The target is the urease accessory protein UreD from Streptomyces, or possibly one domain of it. The site is a patch of strands and adjoining loops, where hydrophobic side chains sit among several glutamates.

Target sequence: MTEAHVGHTHLFPGVRVRVDGPTSLRPCGLRLRFADGEETTAEVLVSEAGEAALAVEAYTTRAGTRLPARTWTVREHGADDDGLTLRLGPPLP

Starting nanobody (VHH): QLQLVESGGGLVQAGGSMRLSCAASRNVDSDFMGWHRQAPGKQRELVAKILDKFAAYADSVKGRFTISRDNTKNTVYLQMNSLKVEDTAVYYCAAYNRNIGRYYWGQGTQVTVSS

Co-folded model of the target and the binder:
Amino acid sequence: MTEAHVGHTHLFPGVRVRVDGPTSLRPCGLRLRFADGEETTAEVLVSEAGEAALAVEAYTTRAGTRLPARTWTVREHGADDDGLTLRLGPPLP
Amino acid sequence: QLQLVESGGGLVQAGGSMRLSCAASRNVDSDFMGWHRQAPGKQRELVAKILDKFAAYADSVKGRFTISRDNTKNTVYLQMNSLKVEDTAVYYCAAYNRNIGRYYWGQGTQVTVSS
Repeated sequence: MTEAHVGHTHLFPGVRVRVDGPTSLRPCGLRLRFADGEETTAEVLVSEAGEAALAVEAYTTRAGTRLPARTWTVREHGADDDGLTLRLGPPLP
Repeated sequence: QLQLVESGGGLVQAGGSMRLSCAASRNVDSDFMGWHRQAPGKQRELVAKILDKFAAYADSVKGRFTISRDNTKNTVYLQMNSLKVEDTAVYYCAAYNRNIGRYYWGQGTQVTVSS
């Protein structure tokens, strides 16, 4: 399972998610680590038109806040030698 | 409690088409909805899944099957084209609730593809 991390304890529009390893946007499962060390399962989804989303399972922060499962749009992405960065947009309803 | 009811299965000749439907008893917009199948003597396998407009397929059905949903009717469809004998199985509608990590299953509908 591909590793990913975010420098915050939660997701929000505009946040960047760093995906280790892949150099291109493709459907994959992720182990997503937050800044407080908590983890959840996520999945990169790609439509036939090439649009992307990040489906994130519910998790509880280290401080005890329960965050529900949400699917985040991906507004943009960029790759470098070490992996892929996703910039999230608004969550789907 | 979530109930899923499949319809549309039956007998079809190889090369033919068939459309399965799955009606959910409540709103499932936030769930992964999907179709799994189980042939005799085999384990149940994912065929297709969909969340919003994002669909994924097993390699064995890519290009032949299309999953779609109608959120106004809480219904998910599987359009199966270019059917092969190896597609013969019981097809199950599934909903996966990502908040609790739980699958809900329909009772299944038989699809039989004859040569």

Numbering is sequential along each chain and follows no antibody scheme. Every structure and outcome here comes from computation, not measurement.

## Positions 52 and 53

Glycine in place of the binder's Asp52, with arginine in place of Lys53, produces weaker predicted binding. In CDR2, arginine keeps the salt bridge to target Glu51, but glycine gives up the packing on target Leu92, which binder Phe54 picks up. That loss or a floppier loop could be responsible, though neither mutation is isolated.

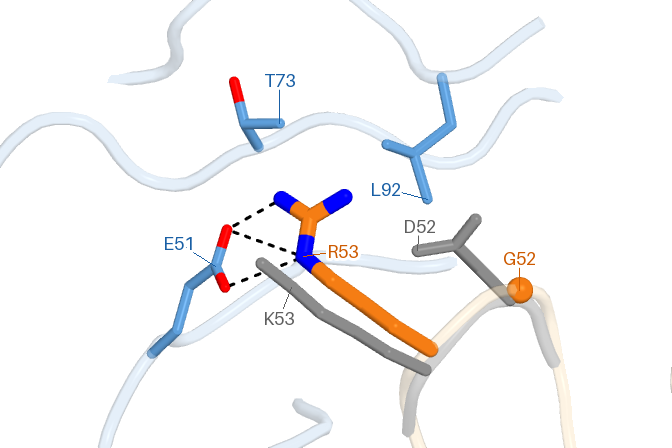
Gly52 and Arg53 near target Glu51, Thr73 and Leu92, with old side chains gray, new ones orange and target residues blue. In every panel, a dashed line is a polar contact in that particular model; the text follows the consensus of the predictions, so the two can differ.

## Positions 29 and 31

Tyrosines in place of Asp29 and Asp31 are predicted to make the binder less potent than the incumbent, still the starting design. Neither CDR1 position touches the target steadily, before or after. Yet CDR3 loses hydrogen bonds to target Arg66, Ala69 and Arg70, suggesting an indirect effect.

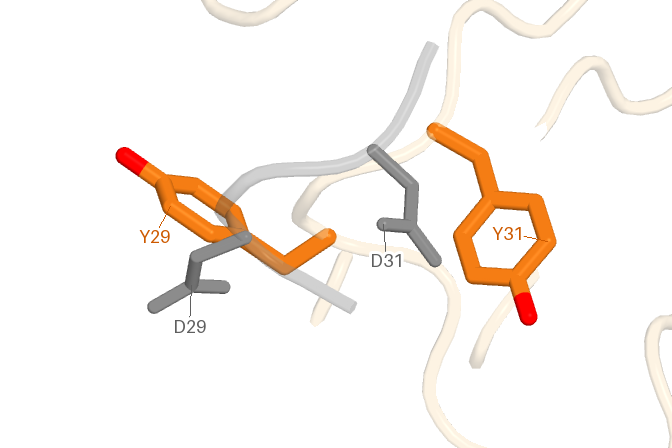
Tyrosines in place of Asp29 and Asp31, with no target residue close enough to draw.

## Isoleucine at 96

With isoleucine in place of Tyr96, modelled binding is reduced. This CDR3 tyrosine lies against target Glu57 and hydrogen-bonds to it, while the shorter, nonpolar isoleucine makes no lasting contact. Binder Arg98 gains a salt bridge to Glu57, apparently too little compensation, and loses its bond to the target's Arg70 backbone.

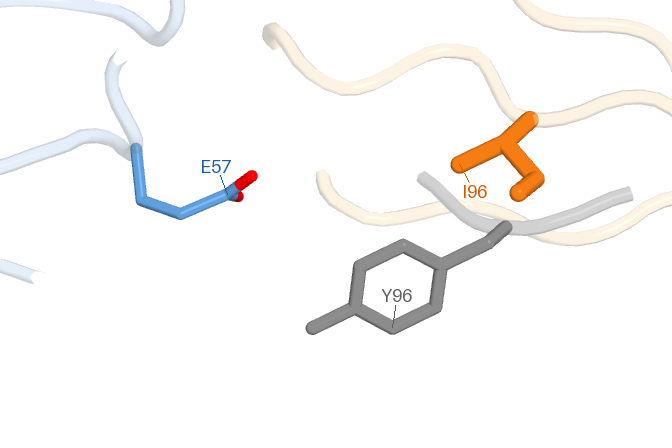
Isoleucine in place of Tyr96, beside target Glu57.

## Aspartate at 97

Relative to the incumbent, the mutant with aspartate in place of Asn97 is predicted to bind better, and it is carried forward. Neither residue at this CDR3 position contacts the target steadily, so the contacts don't explain the gain.

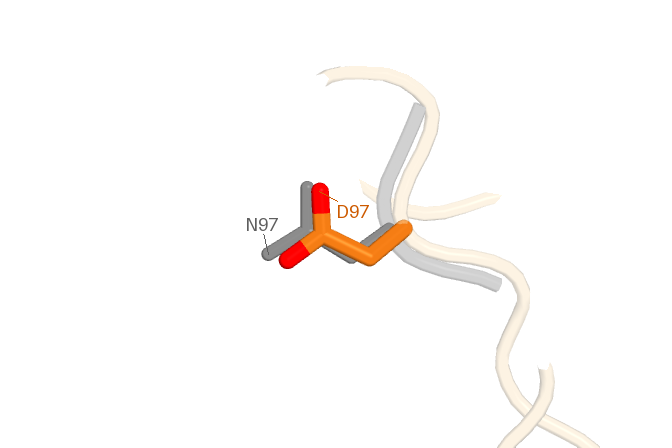
Aspartate in place of Asn97, with no target residue within drawing range.

## Tyrosine at 29

Checked in silico, tyrosine in place of Asp29 alone looks like a downgrade. The position still makes no steady contact, but binder Tyr96 and Asn99 lose packing and Arg98 loses its bond to target Arg70. Both mutants carrying Tyr29 thus seem to unsettle CDR3.

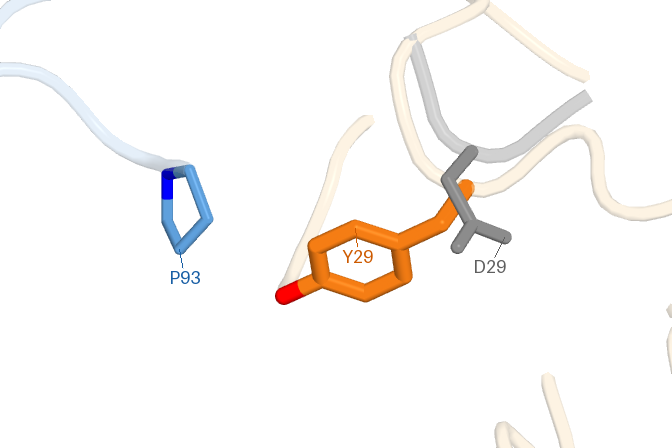
Tyrosine in place of Asp29, with target Pro93.

## Serine at 98

With serine in place of Arg98, predicted engagement wanes sharply. This CDR3 arginine rests on target Glu57 and Ala69 and hydrogen-bonds to Thr71 and the Arg70 backbone. Serine is probably far too short to span those partners, and the mutant cannot be placed reliably.

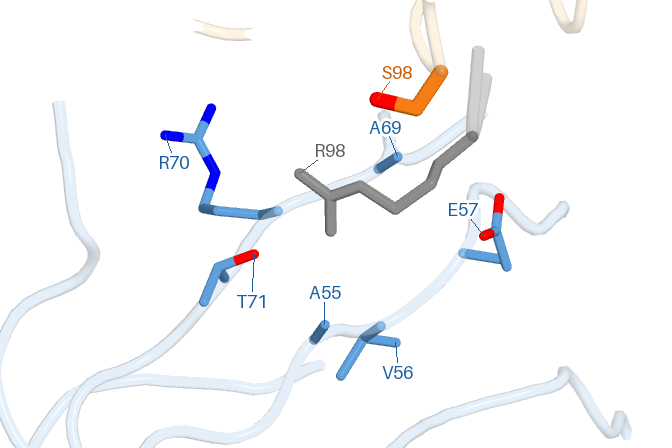
Serine in place of Arg98, with target Glu57, Ala69, Arg70 and Thr71.

## Lysine at 54

What lysine in place of Phe54 produces is much weaker computed binding. The CDR2 ring covers target Leu45, Val46, Ser47, Glu51, Ala52 and Ala53. A flexible, charged chain presumably cannot replace that broad nonpolar face, and no convincing binding mode emerges.

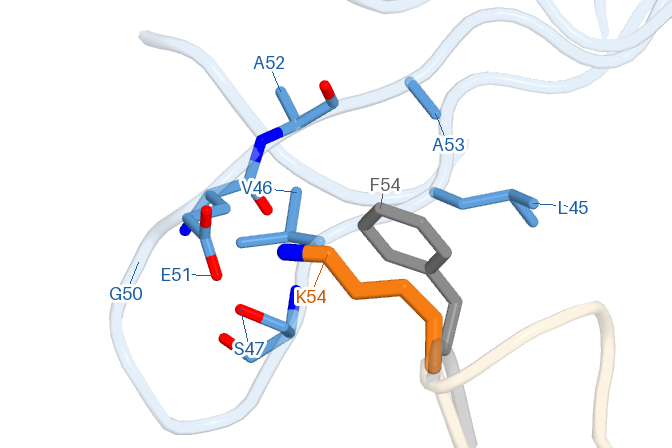
Lysine in place of Phe54, laid onto the earlier pose, with target Leu45 to Ser47 and Gly50 to Ala53.

## Tyrosine at 98

Tyrosine in place of Arg98 is expected to render the binder far less potent than the incumbent. Its position on the target becomes uncertain. Bulk evidently isn't enough, perhaps because tyrosine lacks arginine's charge and multiple hydrogen-bond donors.

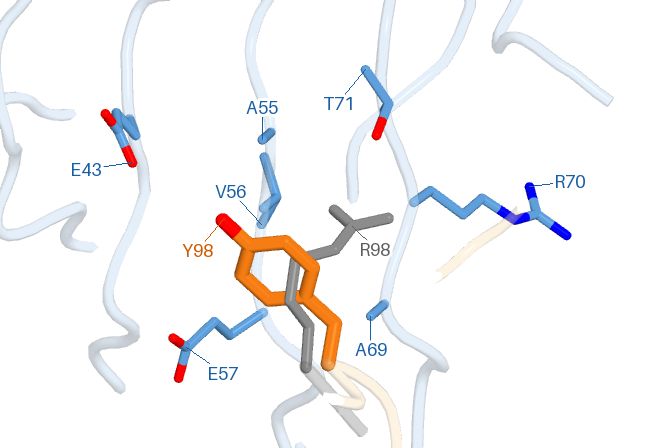
Tyrosine in place of Arg98, laid onto the earlier pose, near target Glu57, Ala69 and Thr71.

## Leucine at 52

With leucine in place of Asp52, predicted binding is roughly maintained, and the incumbent stays. Leucine keeps the contact with target Leu92 and adds Thr71. Meanwhile binder Leu51 leaves Thr71 and Phe54 leaves target Glu51, so the changes may cancel.

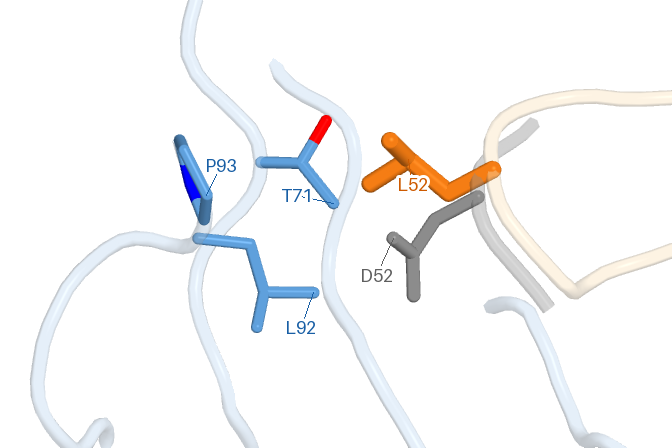
Leucine in place of Asp52, with target Thr71, Leu92 and Pro93.

## Asparagine at 30

The mutant with asparagine in place of Ser30 is predicted to bind better and becomes the incumbent, retaining Asp97. Neither CDR1 residue holds a steady contact at this stage. Binder Asn99 gains packing on target Ala58 while Leu51 loses target Thr71, a trade that doesn't clearly explain the improvement.

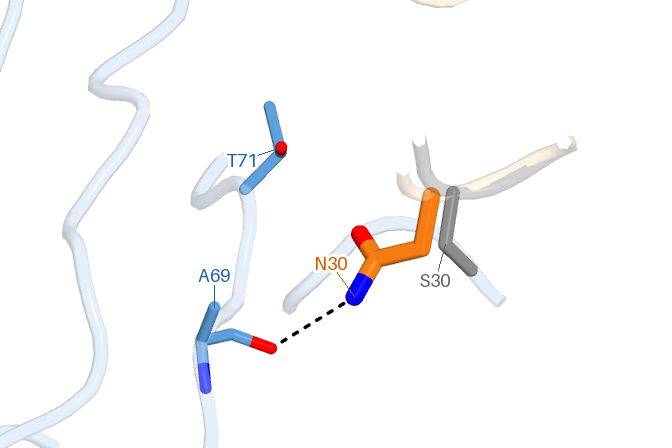
Asparagine in place of Ser30, near target Ala69 and Thr71.

## Proline at 53

In silico, proline in place of Lys53 looks like a step down. The salt bridge to target Glu51 disappears, and proline only grazes target Leu92. Binder Leu51 and Asp52 also lose their packing, hinting that proline's constrained backbone distorts CDR2.

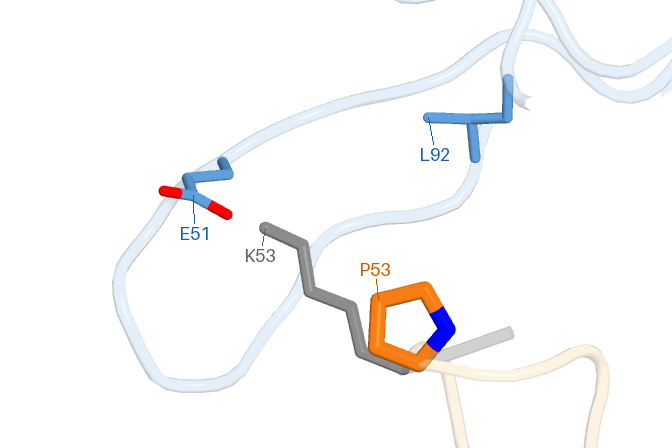
Proline in place of Lys53, with target Glu51 and Leu92.

## Lysine at 98

With lysine in place of Arg98, modelled engagement falls steeply. Arginine's network, by now including a backbone bond to target Ala58, gives way to a glancing contact with target Pro93. The binder shifts, and Tyr96 loses its hydrogen bond to target Glu57. Positive charge alone seems insufficient without arginine's flat guanidinium group.

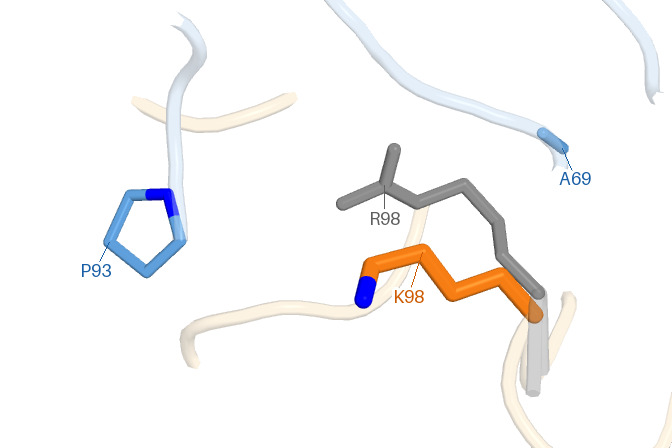
Lysine in place of Arg98, with the old binder laid onto the new pose, near target Ala69 and Pro93.

## Tryptophan at 51

Tryptophan in place of Leu51 yields far weaker predicted binding. This CDR2 leucine sits against target Leu45, as do binder Phe32 and Phe54. The large indole may overcrowd that cluster, although there is no dependable pose to confirm it.

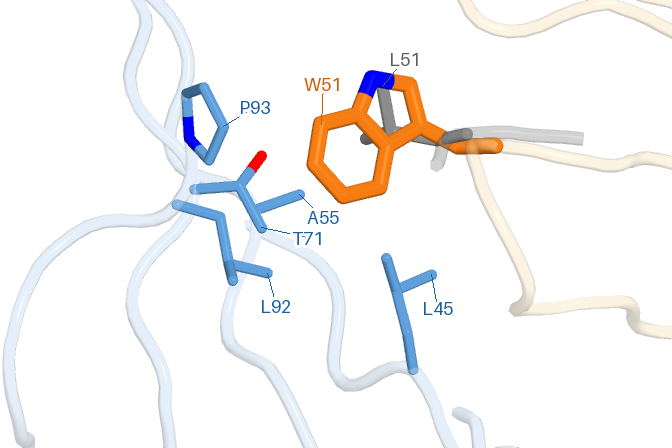
Tryptophan in place of Leu51, with target Leu45, Ala55, Thr71 and Leu92.

## Positions 32 and 98

Tyrosines in place of Phe32 and Arg98 are predicted to leave the binder much less potent. In the incumbent, CDR1's Phe32 covers target Leu45 and Ala55 while Arg98 holds its network; the mutant has no reliable placement. Tyr98 was already very damaging alone, so this says little about Tyr32.

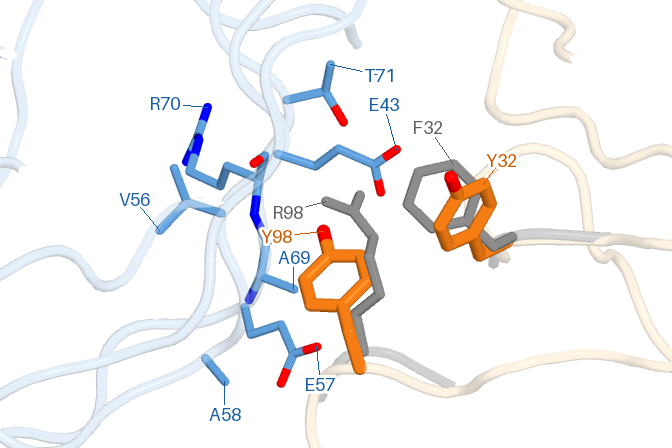
Tyrosines in place of Phe32 and Arg98, laid onto the earlier pose, near target Glu43, Glu57 and Thr71.

## Tyrosine at 52

With tyrosine in place of Asp52, computed binding is about the same, so aspartate stays. Tyrosine retains target Leu92, reaches Thr71 and hydrogen-bonds to the Pro93 backbone. As with leucine, new contacts here bring no clear benefit.

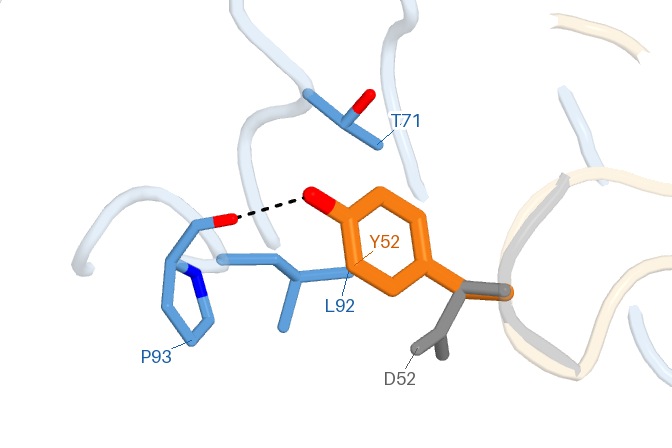
Tyrosine in place of Asp52, with target Thr71, Leu92 and Pro93.

## Positions 28 and 53

With threonine in place of Val28 and histidine in place of Lys53, the mutant is predicted to bind better than the incumbent, and both mutations are kept. Position 28 in CDR1 makes no steady contact either way. Histidine swaps the salt bridge with target Glu51 for a hydrogen bond, and binder Arg98 gains a bond to the target's Val56 backbone. Neither mutation can be credited alone.

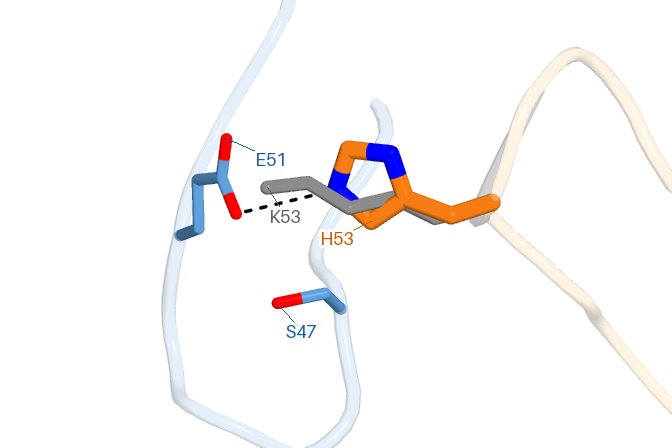
Histidine in place of Lys53, with target Ser47 and Glu51.

## What this target wants

The best design carries Thr28, Asn30, His53 and Asp97, and its predicted binding is far better than the starting design's. In its confidently modelled interface, Asn30 now hydrogen-bonds to the target's Ala69 backbone.

Final sequence: QLQLVESGGGLVQAGGSMRLSCAASRNTDNDFMGWHRQAPGKQRELVAKILDHFAAYADSVKGRFTISRDNTKNTVYLQMNSLKVEDTAVYYCAAYDRNIGRYYWGQGTQVTVSS

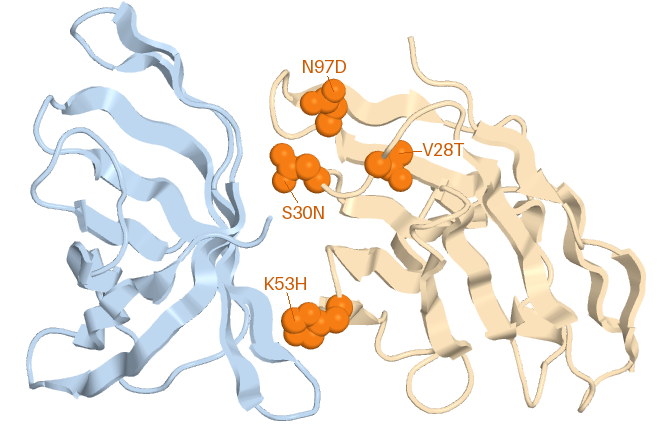
The final complex, target pale blue and binder pale orange, with side chains that differ from the start as orange spheres.

The predictions favor a hydrophobic cluster around target Leu45, built from binder Phe54, a modestly sized Leu51 and Phe32, which was never varied alone. In CDR3 they favor Tyr96 against target Glu57 and, especially, Arg98 bonding to the target backbone and Thr71. Polar partners meet the other target glutamates: His53 for Glu51, and the untested Lys49 for Glu43.

Binder position 52 tolerates aspartate, leucine or tyrosine, while Asn30 and Asp97 help for less obvious reasons. The predictions argue against replacing Arg98, even with lysine, and against lysine at 54, tryptophan at 51, proline at 53, isoleucine at 96 and tyrosine at 29.